# Editing a minibinder against a Nocardioides PucR-type protein

The target is a PucR C-terminal helix-turn-helix domain-containing protein from Nocardioides, possibly just one domain of it. Its site is mostly helical, mixing hydrophobic side chains with charged ones. The binder has 78 residues and meets it with two helices.

Target sequence: MRHVAVSDPRGSIAYSDLGVERILALDDNVGEVERLIDDWLGELLSYDDGHGTDLVPTLATYLDLGGRYDDTARELSVHRNTLRYRFGRIAEISDHDLADVDTRLNLHLALRAWRFRRAPRR

Starting binder: QEEEEEEEEEEEEEEEEEKKLRKIYEKVLKKADKKLDAAEEEAAEGGDSEQVFIDFIAIMAEAKEELKKAKEKLKKKQ

Structure prediction before any mutation:
């Protein structure tokens, strides 16, 4: 199987030439990062806010630890059943396929941006 | 019959491919994380916070392209 026609037209290169250079020209780089966070995490963030849950932090820890379930439960100091429940909710709410490496990459990077923005810095 | 044995071998090959994809993802991610760590450290040391967001966008685009190319190479082995 090969990609002779060019890049995948449906997303992997959607903004390759218009991306960073156009963002800089519009002076809205924070807005672009916020859109990425919202696109990938918005449904989960809304759910956490409305229900007082920790699905987004749980997903962040999971991806930071290389997608290792037991390490995540240990780091979060929760029982495995609690973690399993949370991932069930994440899957239902977000409709993200965590087995897909492209999805995992995008989620990880969006979560890094989300945490950098939240960090108590200046 | 031999078809049943081929199905078992195909399952093992799929599991091995998933492991390879996972390793590629981890390599790409580790590289991206290292660059983001550096950009965040610069901002914390009094650098331009907006520059970190520009770096995020550029690093994300690079990581996604790197993963795409590696997945294409993996599929060509078959």
């Amino acid at each position: 199987m090969r990609h002779v026609a060019v890049s995948d037209p449906r997303g992997s290169i959607a903004y390759s030439d218009l991306g960073v250079e156009r963002i800089l020209a519009l002076d809205d780089n924070v807005g672009e990062v916020e859109r990425l966070i919202d696109d990938w995490l918005g449904e989960l963030l809304s759910y956490d806010d409305g229900h007082g849950t920790d699905l987004v932090p749980t997903l962040a820890t999971y991806l930071d630890l290389g997608g290792r379930y037991d390490d995540t439960a240990r780091e979060l100091s929760v029982h495995r059943n609690t973690l399993r429940y949370r991932f069930g909710r994440i899957a239902e709410i977000s409709d993200h396929d965590l087995a897909d490496v492209d999805t995992r990459l995008n989620l990880h990077l969006a979560l890094r941006a989300w945490r950098f923005r939240r960090a108590p810095r200046r | 019959q031999e078809e049943e044995e081929e199905e078992e071998e195909e399952e093992e090959e799929e599991e091995e491919e998933e492991k390879k994809l996972r390793k590629i993802y981890e390599k790409v991610l580790k590289k991206a994380d290292k660059k983001l760590d550096a950009a965040e450290e610069e901002a914390a040391e009094g650098g331009d916070s907006e520059q970190v967001f520009i770096d995020f966008i550029a690093i994300m685009a690079e990581a996604k392209e790197e993963l795409k190319k590696a997945k294409e190479k993996l599929k060509k082995k078959q």

All structures and binding effects here are inferred by computation, not observed in experiments. Each round edits the parent sequence, the best binder so far, and is compared with it. Edited residues always belong to the binder.

Round 1. The edits are A44→F and I54→N. A44 has no steady contact, while I54 rests against target N29. Predicted binding is essentially unchanged, and the parent sequence stays. N54 keeps that contact and adds a hydrogen bond, suggesting this spot accepts a polar group. F44 only grazes target R122.

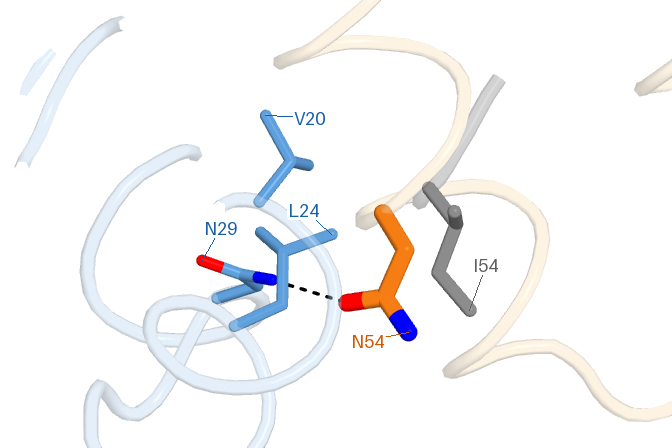
I54→N near target V20, L24 and N29; close-ups show old side chains in gray, new ones in orange and target residues in blue. Each close-up shows one of several predicted models, with close polar atoms joined by dashes; some don't hold up in repeat predictions, and the text doesn't count them.

Round 2. This round combines L36→V, D37→E, A63→E and K64→I. L36 lies against target R112, and D37 forms a salt bridge with it. A63 and K64 touch target L105, and K64 hydrogen-bonds to target N106. Predicted binding is sharply reduced, and no reliable pose emerges. Placing a charge beside the target's leucine may be costly, but the four edits cannot be separated.

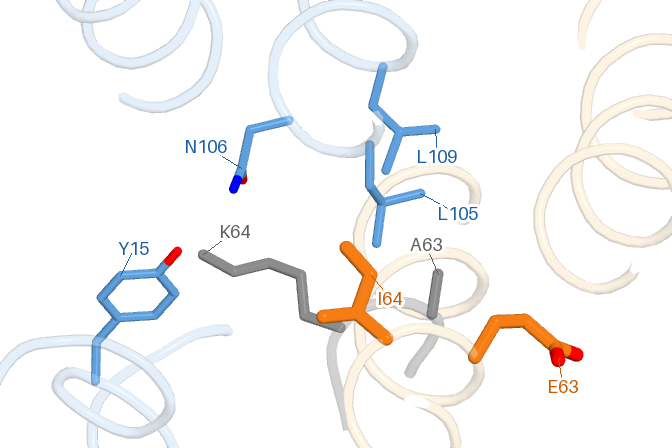
K64→I and A63→E, overlaid on the parent pose, with target Y15, L105, N106 and L109.

Round 3. Next come L36→Q, M60→Y, K64→Q and K76→F. L36 touches target R112, M60 target L36 and L109, and K64 target L105 and N106; K76 has no steady partner. Predicted binding is greatly reduced. The binder shifts, Y60 loses target L36 and Q64 lacks the hydrogen bond. A rigid tyrosine may fit poorly where flexible methionine sat.

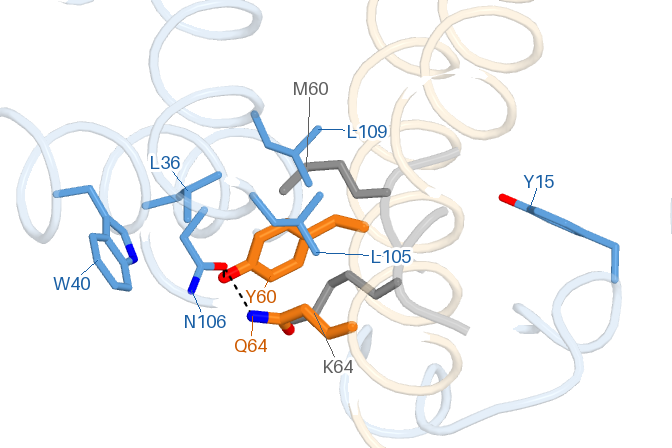
M60→Y and K64→Q with target Y15, L36, W40, L105, N106 and L109.

Round 4. The edits are R22→E and S49→Y. Binder R22 hydrogen-bonds to the backbone of target G66 but sits near the equally positive target R104. S49 makes no steady contact. Predicted binding is improved, and this becomes the parent sequence. E22 forms a salt bridge with R104, while Y49 lies against target F116 and R121. Relief from repulsion and added packing could both contribute.

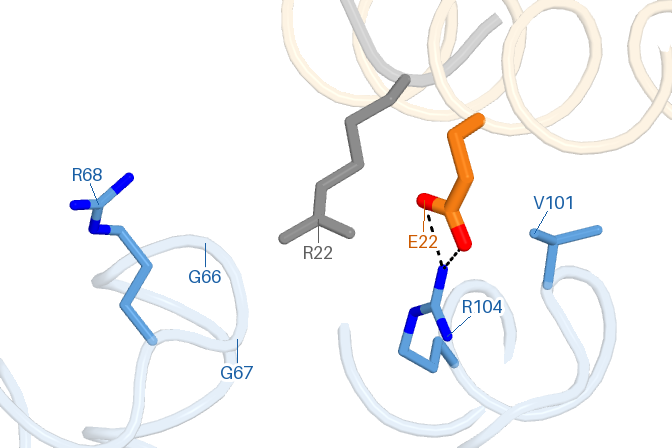
R22→E with target G66, G67, R68, V101 and R104.

Round 5. Y25→L is paired with E42→R. Y25 covers target V101, R104 and L105, whereas E42 has no steady partner. Predicted binding is about unchanged, so neither edit is kept. L25 reaches the same three residues, suggesting that a sizeable hydrophobic group can serve without a ring. R42 finds no partner either.

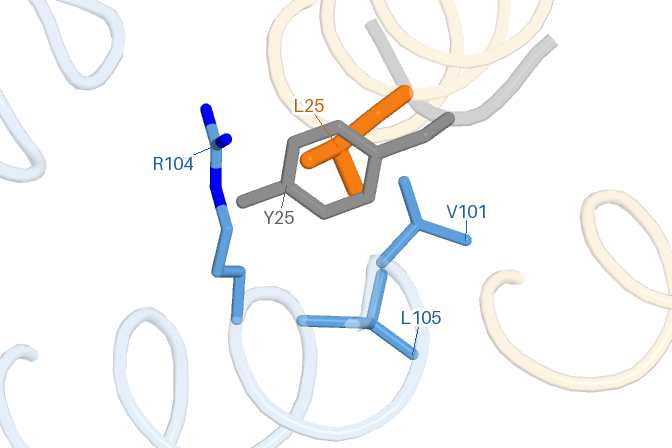
Y25→L with target V101, R104 and L105.

Round 6. This round tries E18→Q, I57→V, A61→K and K64→Q. E18 and A61 lack steady contacts, I57 touches target N29, E32 and V33, and K64 hydrogen-bonds to target N106. Predicted binding is improved, and all four edits enter the parent sequence. K61 forms a salt bridge with target E32, a plausible though unisolated source of the gain. V57 gives up target V33, Q64 keeps the hydrogen bond, and Q18 brushes target A99 and V101.

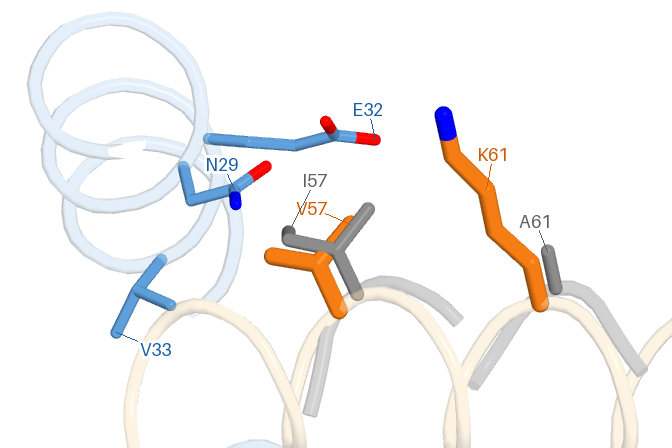
I57→V and A61→K with target N29, E32 and V33.

Round 7. The edits are D33→E, D37→Y, F56→L and A63→K. D33 and D37 pair with target R112, and D33 also hydrogen-bonds to target H108. F56 sits against target V33, L36, L109 and A113, and A63 against target L105. Predicted binding is severely reduced, leaving no trustworthy pose. Disturbing two of the arginine's acidic partners at once is one possible cause.

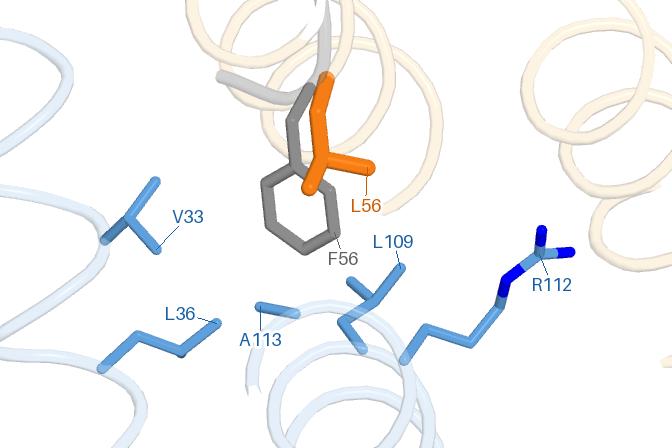
F56→L, overlaid on the parent pose, with target V33, L36, L109, R112 and A113.

Round 8. Here E22→D joins L29→Q, Q51→M and M60→L. E22 pairs with target R104, L29 touches target H108, Q51 hydrogen-bonds to target R22, and M60 touches target E32, L36 and L109. Predicted binding is roughly unchanged, and the parent sequence stands. D22 keeps the salt bridge and L60 both leucine contacts. M51 loses its hydrogen bond, but Q29 gains one to the backbone of target L63, so small changes may cancel.

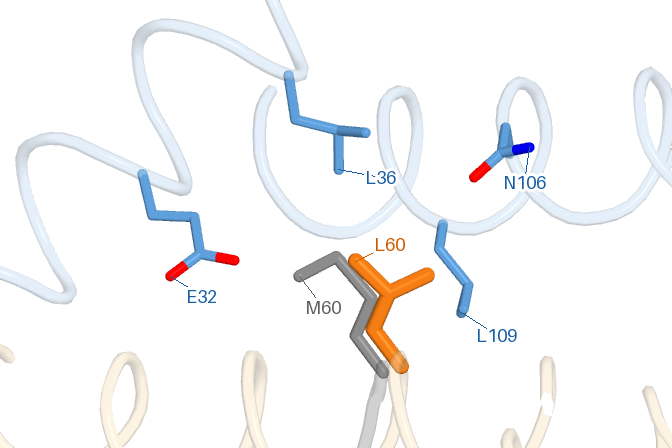
M60→L with target E32, L36, N106 and L109.

Round 9. This round makes L21→V, D33→P, L36→V and E40→D. L21 touches target V101. The other three surround target R112, with D33 also holding target H108 and E40 touching target F116. Predicted binding is heavily reduced, and the binder cannot be placed with confidence. Proline removes a charge and tends to break helices, while the shorter neighbours may no longer reach the arginine.

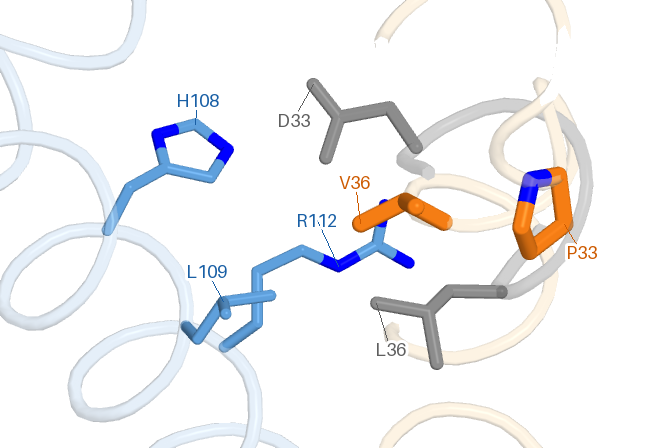
D33→P and L36→V, overlaid on the parent pose, with target H108, L109 and R112.

Round 10. The edits are E22→R, Y25→V, D33→S and E40→R. E22 pairs with target R104, Y25 covers target V101, R104 and L105, and D33 and E40 pair with target R112. Predicted binding is reduced by a wide margin. All three salt bridges vanish, although S33 hydrogen-bonds to R112. Binder R22 again faces a like charge, and V25 reaches only V101. Poorer charge matching and thinner packing probably add up.

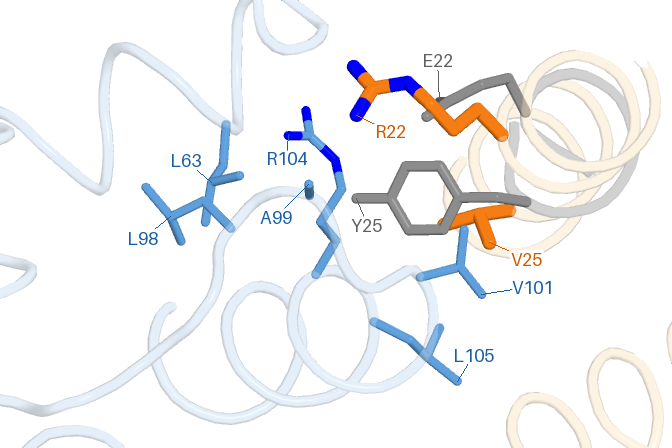
Y25→V and E22→R with target L63, L98, A99, V101, R104 and L105.

Round 11. Next are D48→E, F53→D, F56→Q and V57→I. D48 pairs with target R22, and V57 touches target N29 and E32. F53 covers target V30, V33 and F116, and F56 covers target V33, L36, L109 and A113. Predicted binding is reduced. E48 loses its partner, Q56 makes only glancing contacts, and D53 retains just target V30 while pairing with target R117. That new salt bridge apparently cannot offset the losses on this hydrophobic patch.

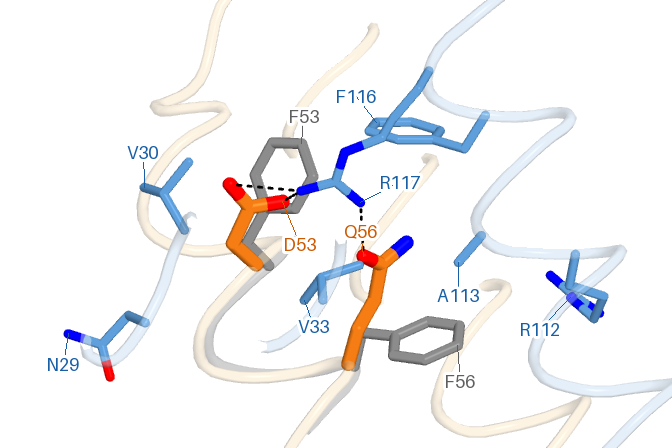
F53→D and F56→Q with target N29, V30, V33, R112, A113, F116 and R117.

Round 12. This round combines E42→K, Y49→L, F56→L and Q64→L. E42 has no steady contact, Y49 touches target F116 and R121, F56 occupies the patch around target A113, and Q64 hydrogen-bonds to target N106. Predicted binding is about unchanged, and nothing carries forward. L49 only brushes R121, L56 turns to F116, and L64 meets target L105 and L109. Hydrophobic contact seems to be redistributed, and F56→L alone is unlikely to explain round 7.

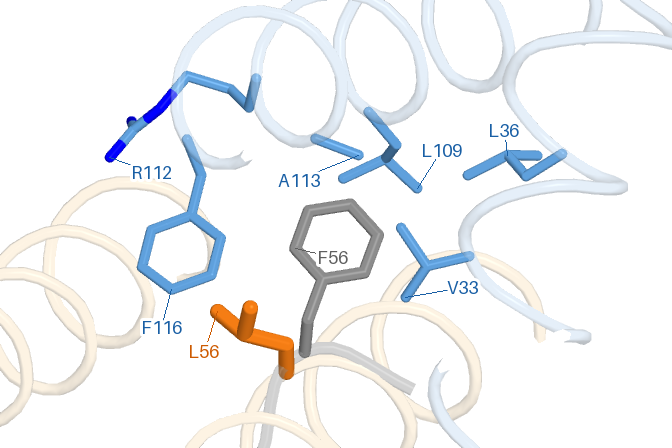
F56→L with target V33, L36, L109, R112, A113 and F116.

Round 13. L36→V and D37→Y alter two partners of target R112, one packing against it and the other forming a salt bridge. Predicted binding is reduced. V36 still touches the arginine, but Y37 hardly does, and binder D33 loses a backbone hydrogen bond to it. The missing charge is a likely cause, though valine also suits helices less well than leucine.

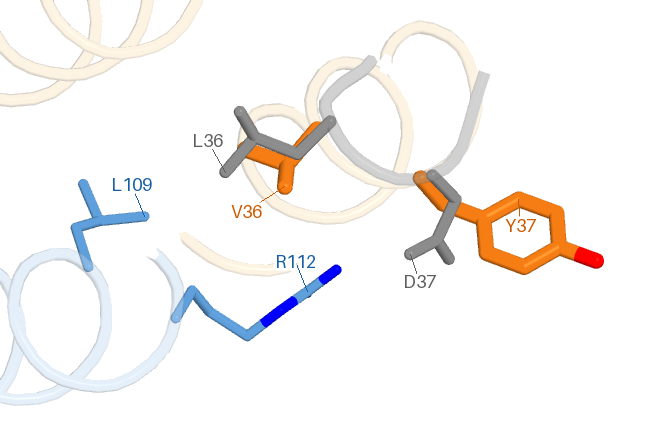
L36→V and D37→Y with target L109 and R112.

Round 14. The edits are D33→N, Y49→E, Q51→E and K76→A. D33 holds target H108 and R112, Y49 touches target F116 and R121, Q51 hydrogen-bonds to target R22, and K76 has no steady contact. Predicted binding is reduced. E49 and E51 gain salt bridges with target R121 and R22, while N33 still hydrogen-bonds to R112 but loses the salt bridge and H108. Where a charge sits seems to matter more than simply adding ion pairs.

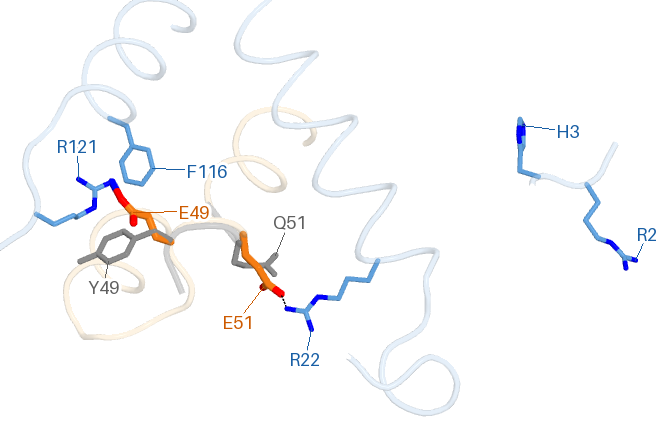
Y49→E and Q51→E with target R2, H3, R22, F116 and R121.

Round 15. E22→A comes with F56→H. E22 pairs with target R104, and F56 touches target V33, L36, L109 and A113. Predicted binding is effectively unchanged, so the parent sequence remains. H56 keeps most of its patch and hydrogen-bonds to the backbone of target L109. A22 has no steady contact, which suggests that avoiding repulsion here matters more than forming a salt bridge.

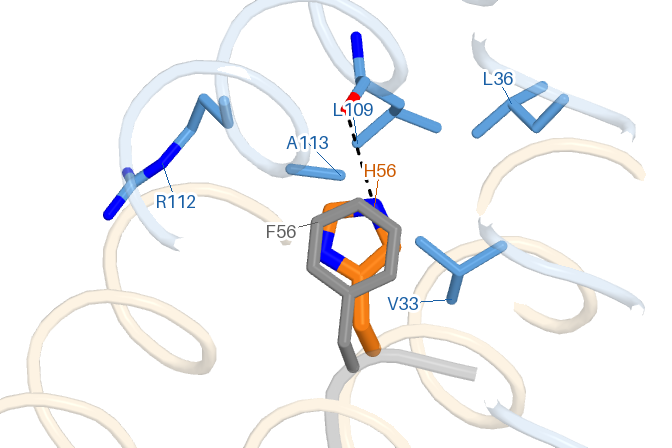
F56→H with target V33, L36, L109, R112 and A113.

Round 16. This round tries E50→D, D55→V, F56→Y and L67→F. E50 touches target L26, D55 has no steady partner, F56 sits in its hydrophobic patch, and L67 touches target V101, D102 and L105. Predicted binding is reduced. D50 and F67 keep their partners, but Y56 leaves target V33, L36 and L109 for R112 and F116, retaining A113. Its added hydroxyl may not fit the original position.

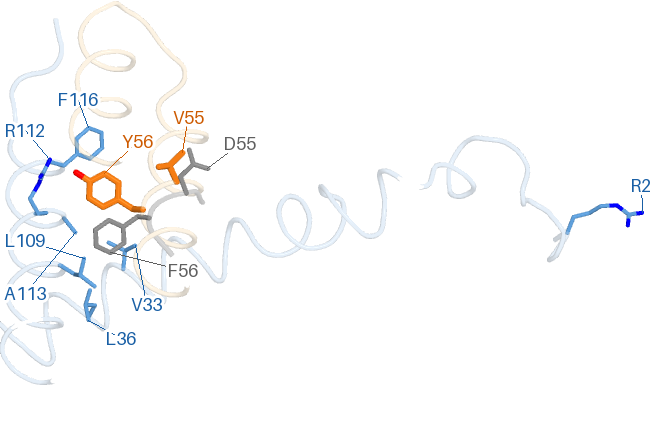
F56→Y and D55→V with target R2, V33, L36, L109, R112, A113 and F116.

Round 17. E22→D and E50→D shorten two acids, which contact target R104 and L26 respectively. Predicted binding is practically unchanged, and neither is adopted. Both contacts survive, so length seems unimportant here, and E50→D probably did not drive the loss in round 16.

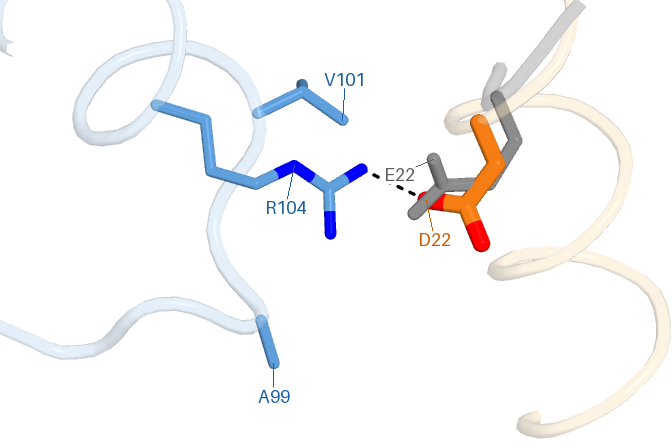
E22→D with target A99, V101 and R104.

Round 18. The edits are L29→Q, A39→W, L67→Y and K71→H. L29 touches target H108, A39 has no steady contact, L67 touches target V101, D102 and L105, and K71 pairs with D102. Predicted binding is drastically reduced, with no dependable pose. Since Q29 was tolerated in round 8, suspicion falls on the bulky new rings or the loss of lysine's charge.

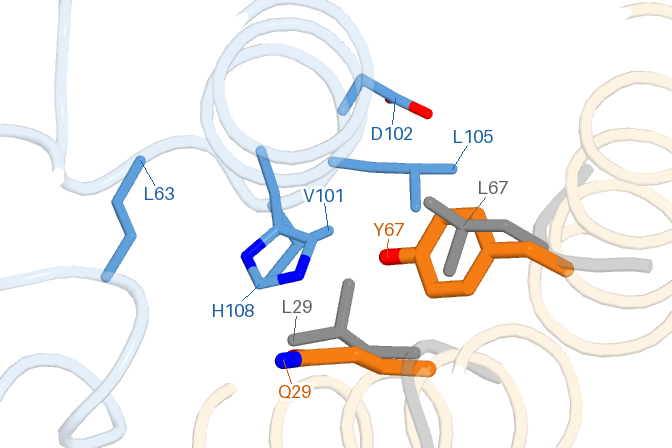
L67→Y and L29→Q, overlaid on the parent pose, with target L63, V101, D102, L105 and H108.

Round 19. D33→R and E40→R replace two acids that pair with target R112; D33 also holds target H108, and E40 touches target F116. Predicted binding is reduced. Both salt bridges disappear and R33 sits close to the positive R112, while R40 still touches F116. Reversing attraction into repulsion is the likely explanation.

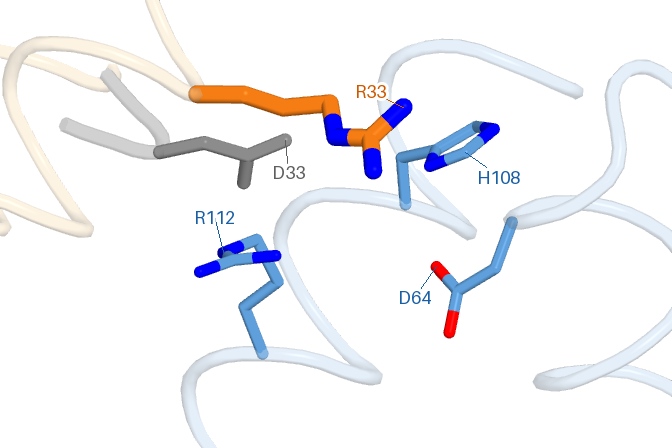
D33→R with target D64, H108 and R112.

The best design overall is the parent sequence from round 6, carrying E18→Q, R22→E, S49→Y, I57→V, A61→K and K64→Q. Its modelled interface is confident, and its predicted binding is improved over the start.

Final binder: QEEEEEEEEEEEEEEEEQKKLEKIYEKVLKKADKKLDAAEEEAAEGGDYEQVFIDFVAIMKEAQEELKKAKEKLKKKQ

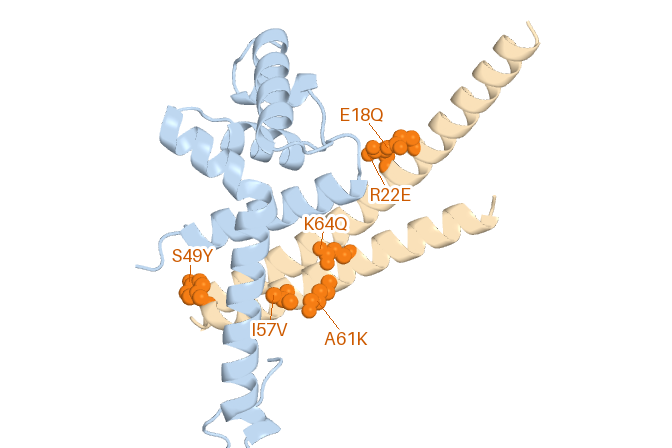
The final complex, with the target pale blue, the binder pale orange and side chains that differ from the start as orange spheres.

## What this target wants

The predictions favor an acidic cluster around target R112: binder D33, D37 and E40, with L36 packed alongside and D33 also holding target H108. Every round that altered this group reduces predicted binding, although none changed a single residue alone.

They also favor hydrophobic cover. Binder F53, F56 and M60 span the target patch of V30, V33, L36, L109, A113 and F116, while Y25, A63 and L67 cover the area around target V101 and L105. Leucine appears tolerable at binder positions 25, 56 and 60, as does histidine at 56.

Around the edges, the favored design has an acid or alanine at 22, tyrosine or leucine at 49, and lysines at 61 and 71 facing target E32 and D102. Position 64 accepts glutamine or leucine.

Avoid positive charge facing target R104 or R112, and proline at binder position 33. Charges at binder positions 53 and 63, tyrosine at 56 or 60, and rings at 67 also appear only in variants predicted to bind less well, though always alongside other edits.